A minibinder for phosphoribosyl-ATP pyrophosphatase

How can a small protein cover exposed hydrocarbon while accommodating the charges beside it? This site on phosphoribosyl-ATP pyrophosphatase, from an Alphaproteobacteria bacterium, poses that problem: its helices display valine, alanine and leucine alongside glutamate, aspartate and lysine.

Target sequence: MESTLDALIETIRAHKHGNPDTSYVAKRFAKGRAKIAQKIGEEGVELALAVVLQNKQEIICETADLLFHILIALEEADLSFDDVMAELQQRQGVSGIAAKKARYAPVVKPLSD

The binder has 63 residues, forming two helices and a terminal loop.

Starting sequence: SDEEIEREIRRLHALLVSLFAKFSASSDPEEKEEILRLMEKYGERFKRLRRRADGGYFYRYIV

The two are predicted to dock like this:
Amino acid sequence: MESTLDALIETIRAHKHGNPDTSYVAKRFAKGRAKIAQKIGEEGVELALAVVLQNKQEIICETADLLFHILIALEEADLSFDDVMAELQQRQGVSGIAAKKARYAPVVKPLSD
Amino acid sequence: SDEEIEREIRRLHALLVSLFAKFSASSDPEEKEEILRLMEKYGERFKRLRRRADGGYFYRYIV
């Protein structure tokens, strides 16, 4: 079973080289890393506004917006979300597989080595 | 123009970051309330201009 996050990551990858006139994702990659970085900064401000103004729905929306652009940035750098999870896991001393292990959560089988 | 919109987005970005710092540093409830009003005002303008710069689309509805 594929998680919503996994599906989004795959969609971003699939549209990376698409038509910038019809795909937001393709446009971000076509514009390049400086514009991607600018978008991340802008989404950060929008989330901060939602937090300060205590607008719960906007906090959810702007968190999703920021996460979306973070995933674009990772793909631009030829990195994966699993690389980020591995970094977080190292800081806690617990494997990423163990951290993702919830009774009904999707399991991503690692392709190690 | 597109360049004027992008320039205003950058100006508002810097202004909002400055307002966050002032809000965090303030211990005066009346001052904090005024800063919140400014954040709401300039935050709405910032969101509106960003929407225009993206051609009226949010990625939330397309990929």
């Amino acid at each position: 079973m594929e998680s919503t996050l996994d599906a989004l990551i795959e969609t971003i990858r699939a549209h990376k080289h698409g038509n910038p006139d019809t795909s937001y994702v393709a446009k971000r990659f076509a514009k390049g890393r400086a514009k991607i970085a600018q978008k991340i900064g802008e989404e950060g401000v929008e989330l901060a506004l939602a937090v300060v103004l205590q607008n719960k729905q906007e906090i959810i929306c702007e968190t999703a917006d920021l996460l979306f652009h973070i995933l674009i940035a990772l793909e631009e750098a030829d990195l994966s979300f699993d690389d980020v999870m591995a970094e977080l896991q190292q800081r806690q001393g617990v494997s990423g597989i163990a951290a993702k292990k919830a009774r009904y959560a999707p399991v991503v089988k690692p392709l190690s080595d | 123009s597109d360049e004027e919109i992008e320039r205003e987005i950058r100006r508002l970005h810097a202004l909002l970051v400055s307002l966050f710092a002032k809000f965090s540093a303030s211990s005066d409830p009346e001052e904090k309330e005024e800063i919140l009003r400014l954040m709401e005002k300039y935050g709405e303008r910032f969101k509106r201009l960003r929407r225009r710069a993206d051609g009226g689309y949010f990625y939330r509805y397309i990929v």

Every structure and outcome here is computed, and none is measured. Each variant is made from, and compared with, the best design so far, called the incumbent. Replacements are always in the binder.

1. E to Q at position 6 and H to F at position 13, both in the first helix, together rank better and are kept. Q6 retains a hydrogen bond to target Q38, giving up both a salt bridge with K35 and a likely repulsion from E42. F13 trades a hydrogen bond to the backbone of target G41 for packing across G41 and E42, and still meets V45. Glycine plausibly leaves room for a ring, but either replacement could supply the gain.

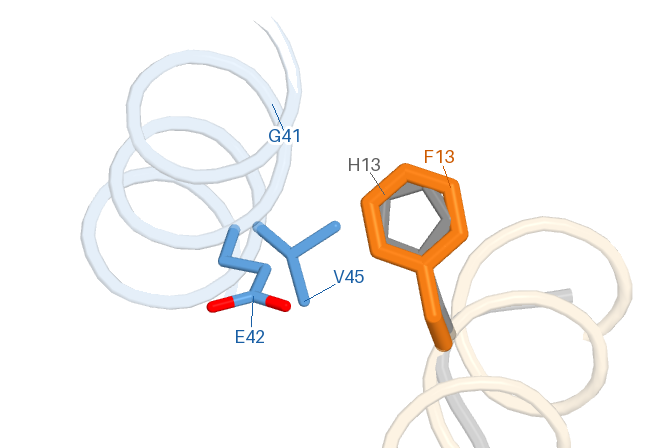
H to F at position 13, with the old side chain gray, the new one orange and target G41, E42 and V45 blue. Here and below, any dashes link polar atoms that lie close in one sampled model; the text follows the consensus of the predictions, so the two can differ.

2. F to H at position 23 is favored by the calculation and joins the incumbent. The phenylalanine, farther along the first helix, rests against target V52, whereas the smaller, more polar histidine only grazes it. The contacts do not explain the improvement.

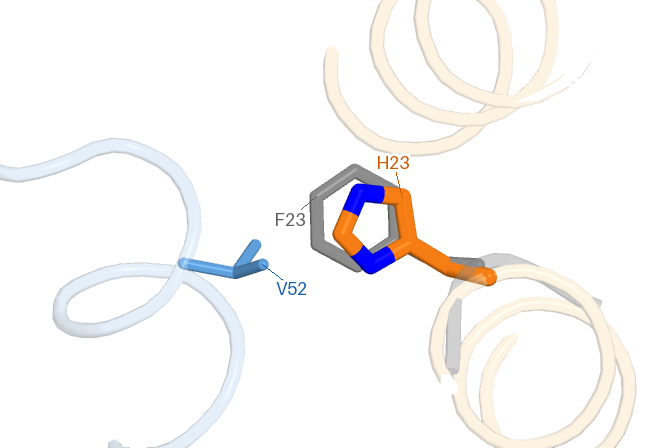
F to H at position 23, beside target V52.

3. E to D at position 40, in the second helix, ranks about the same, and the incumbent stands. The shorter side chain keeps its charge and turns a glancing contact with target L53 into fuller packing. Elsewhere, binder Y59 gains a hydrogen bond to target D65, while binder F20 leaves target V45.

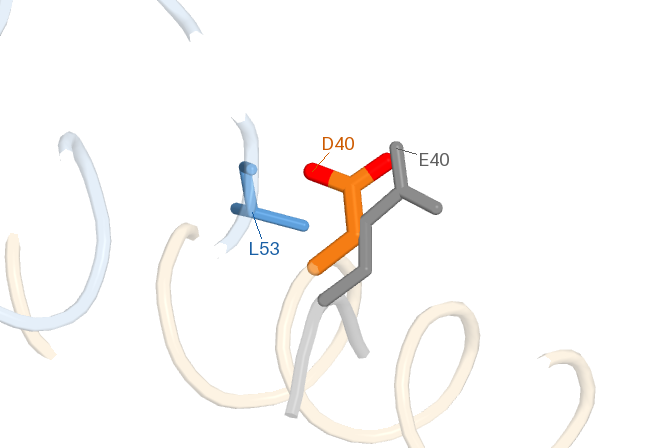
E to D at position 40, beside target L53.

4. With L to E at position 16 and R to Q at position 60, the variant is predicted to bind far more weakly. Position 16 still lies against target V45 and L49, but now presses a carboxylate onto hydrocarbon. In the loop, neutral Q60 loses the salt bridges to target E62 and D65. Either change could be costly, and new bridges from binder K47 to target E46 and E62 do not compensate.

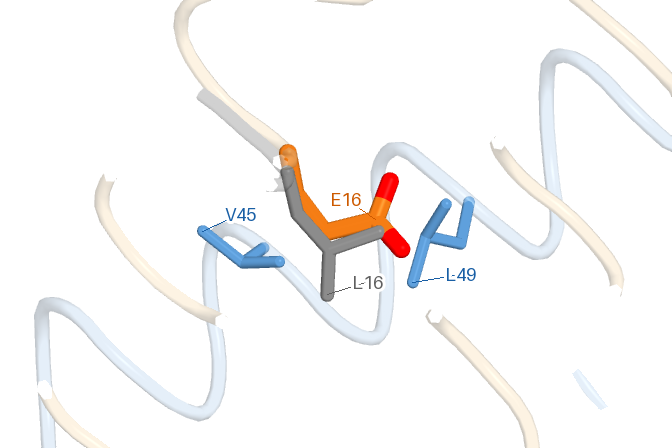
L to E at position 16, with target V45 and L49.

5. I to R at position 9, in the first helix, ranks far worse. Isoleucine scarcely reaches target E42; arginine forms a salt bridge with it, but also approaches the positive charge of target K39. Binder Q6, F20 and M39 lose their respective contacts with target Q38, V45 and V52. Repulsion and disturbed packing probably outweigh the new ion pair.

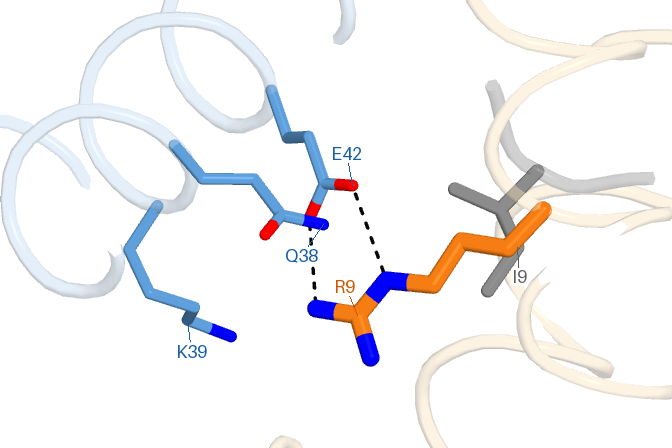
I to R at position 9, with target Q38, K39 and E42.

6. The calculation finds A in place of F at position 20 strongly disfavored. From the first helix, the ring spans target V45, A48, L49 and V52, while alanine holds no lasting contact. A methyl group appears much too small to cover this nonpolar patch.

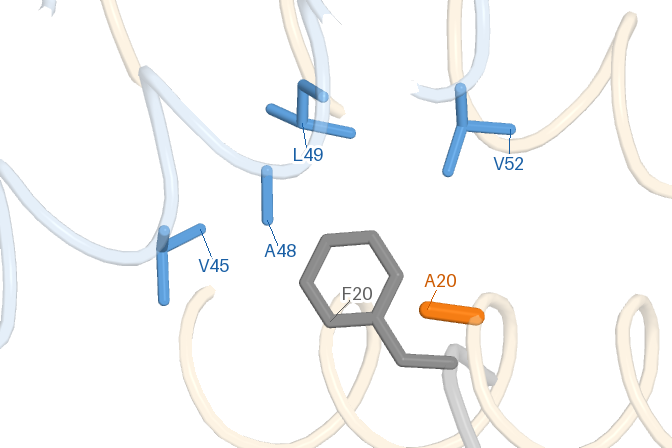
F to A at position 20, with target V45, A48, L49 and V52.

7. M to Q at position 39, combined with F to W at position 46, ranks far worse. In the incumbent's second helix, M39 lies on target L49 and V52, and F46 on target E42, V45 and E46. The variant cannot be placed reliably on the target, so its contacts are unknown. Added polarity at 39 and added bulk at 46 are both plausible causes.

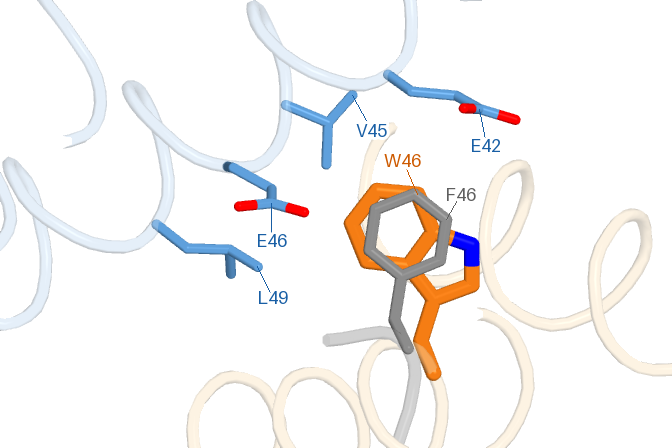
F to W at position 46, with target E42, V45, E46 and L49.

8. F to L at position 13, with H back to F at position 23, gives much weaker predicted binding. Leucine keeps target E42 and V45 but loses G41. Either residue at 23 merely skims target V52, from which binder M39 withdraws. Undoing variant 2 probably accounts for some of the loss, and removing the flat ring over the glycine may add to it.

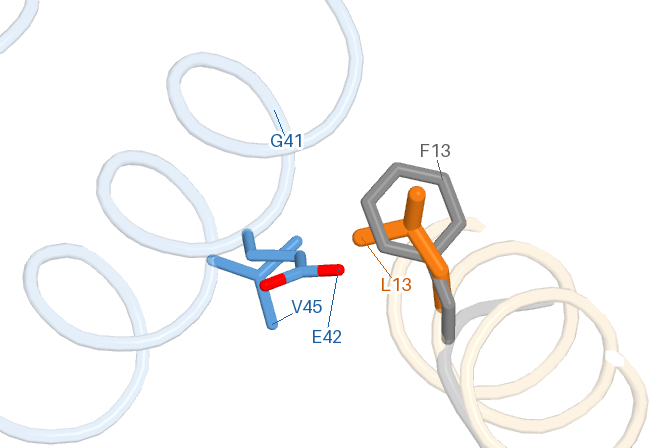
F to L at position 13, with target G41, E42 and V45.

9. E to R at position 40 leaves the ranking essentially unchanged and is not adopted. Arginine settles against target L53, which glutamate only brushes. Since E, D and R fare alike, charge seems to matter little here.

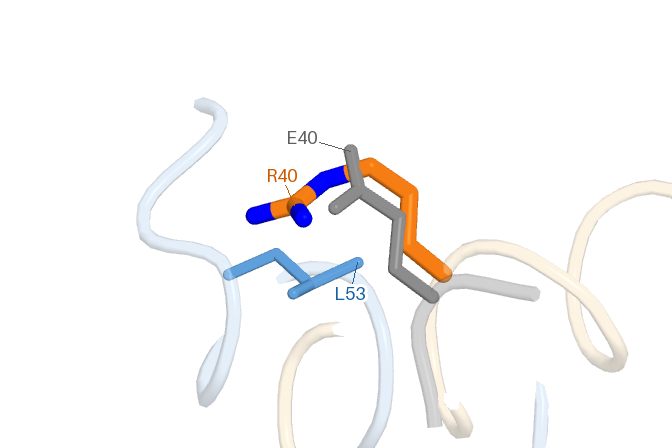
E to R at position 40, beside target L53.

10. F to W at position 20 is heavily disfavored by the calculation. The larger ring loses target V45, A48 and L49 and retains only a faint contact with V52; binder F58 also leaves target Y24. The indole presumably cannot fit where the phenyl ring sits, so more bulk yields less coverage.

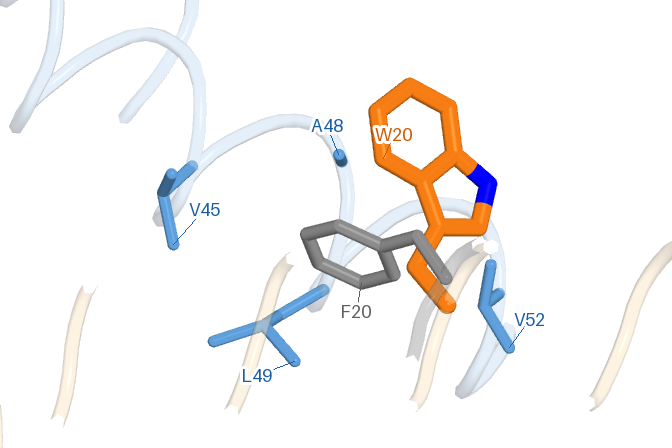
F to W at position 20, with target V45, A48, L49 and V52.

11. The variant with M to L at position 39 and Y to P at position 59 is predicted to bind more tightly and becomes the incumbent. Leucine preserves the nonpolar contact with target L49 and V52. In the loop, Y59 has no persistent contact in the preceding incumbent, whereas proline nestles against target Y24, D65 and F68. Binder Y57 takes over from F58 on target Y24, and binder H23 and R60 gain packing on target V52 and C61, respectively. Proline's rigidity may help organize the loop, although the two replacements cannot be judged separately.

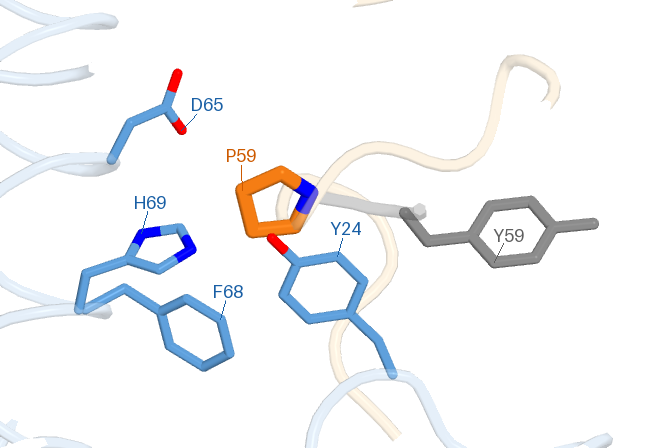
Y to P at position 59, with the old binder laid onto the new pose, beside target Y24, D65, F68 and H69.

12. F to L at position 20 ranks about level, so phenylalanine stays. Leucine holds target A48 and V52 but not V45 or L49, and binder L36 replaces L39 against V52. Set beside alanine and tryptophan, this suggests that the position needs a hydrophobic group of suitable size, which need not be aromatic.

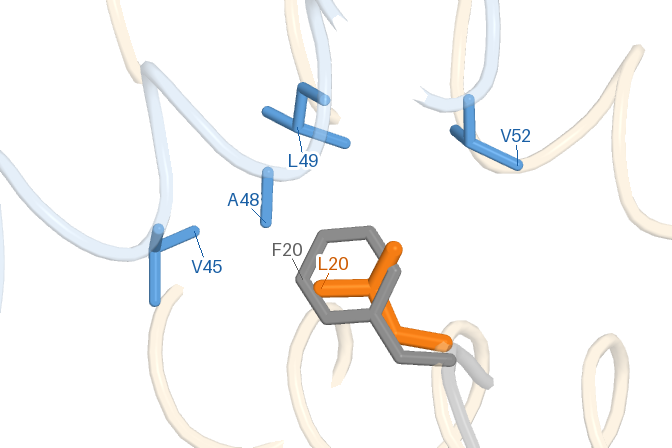
F to L at position 20, with target V45, A48, L49 and V52.

13. P to G at position 29 makes no appreciable difference to the ranking and is set aside. Neither residue, early in the second helix, steadily engages the target, which may be why extra flexibility is tolerated.

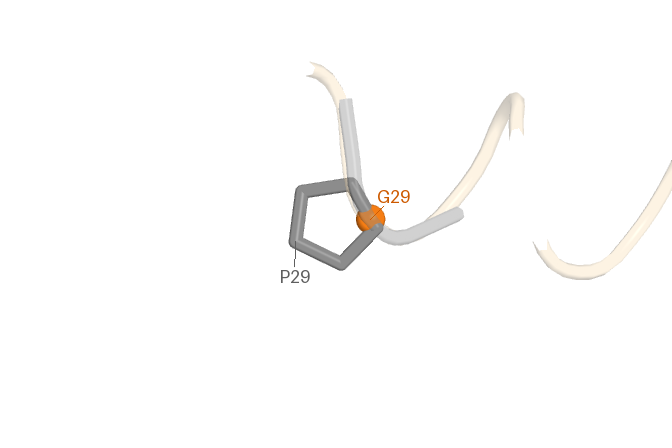
P to G at position 29, with no target residue near enough to draw.

14. E to A at position 33 and R to V at position 50, both in the second helix, together rank far worse. Position 33 has no stable target partner before or after. R50, despite its proximity to target K39, forms salt bridges with target E42, E43 and E46; valine keeps only packing on E42. Lost charge pairing is the likelier cause, though this variant alone cannot establish it.

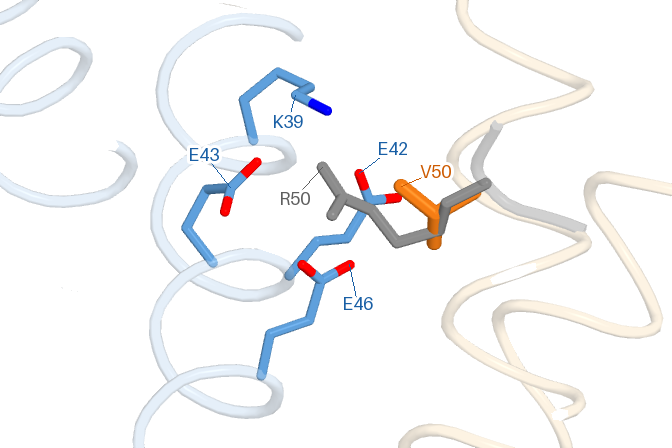
R to V at position 50, with target K39, E42, E43 and E46.

15. F to H at position 58 is neither favored nor disfavored, and the incumbent remains. Neither ring at this loop position maintains contact with the target, so the added polarity probably has little to disturb.

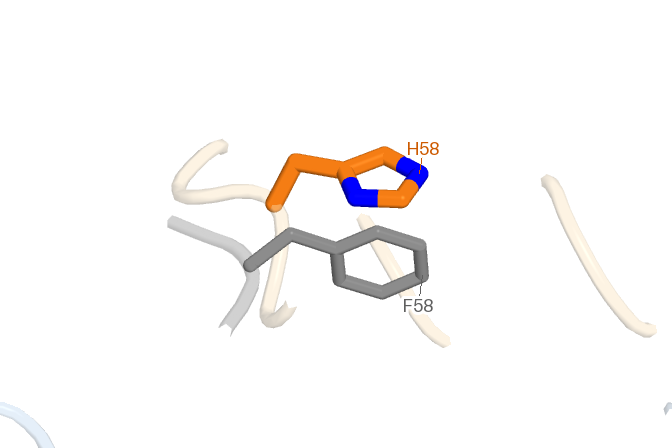
F to H at position 58, with no target residue near enough to draw.

16. R to V at position 50, now alone, again gives far weaker predicted binding. The bridges to target E42, E43 and E46 disappear, and binder F13 and F20 lose target E42 and V45, respectively, as in variant 14. This replacement thus suffices for a large loss. Arginine may both pair with the acids and help seat the neighboring helix.

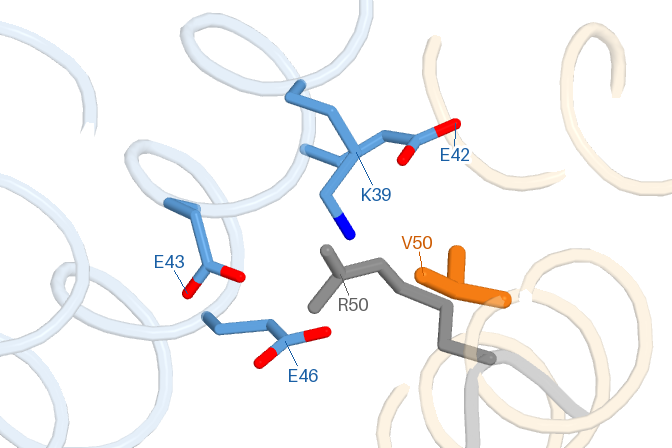
R to V at position 50, beside target K39, E42, E43 and E46.

The best design overall is variant 11, carrying the new residues Q6, F13, H23, L39 and P59. It ranks far better than the start, and its interface is predicted with confidence.

Final sequence: SDEEIQREIRRLFALLVSLFAKHSASSDPEEKEEILRLLEKYGERFKRLRRRADGGYFPRYIV

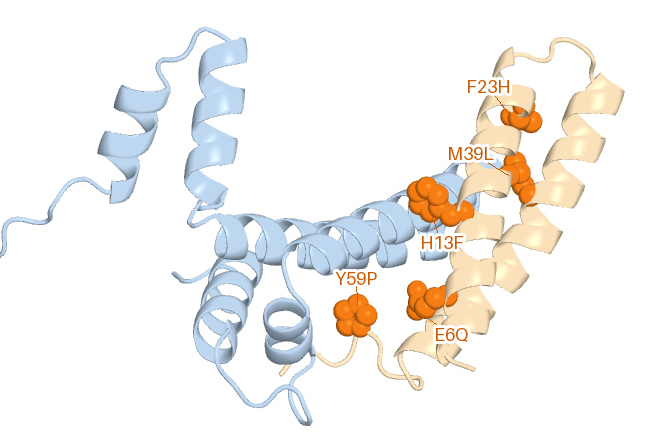
The final complex, with the target pale blue, the binder pale orange and side chains that differ from the start as orange spheres.

The predictions favor well-fitted hydrophobic cover for the target helix from G41 to V52, supplied by binder F13, L16, L39, F46 and either F or L at 20, with H preferred to F at 23. They favor arginine at 50, facing target E42, E43 and E46. The preferred design also sets Q6 against target Q38, P59 against target Y24, D65 and F68, and R60 against target E62 and D65, although these positions, like 13, 16, 39 and 46, are tested only in paired replacements. Binder positions 29, 40 and 58 tolerate the changes tried.

The calculation disfavors a tiny or oversized residue at 20, valine at 50, and arginine at 9 beside target K39. Less certainly, it also disfavors charged or polar groups at 16 and 39, where the target presents hydrocarbon.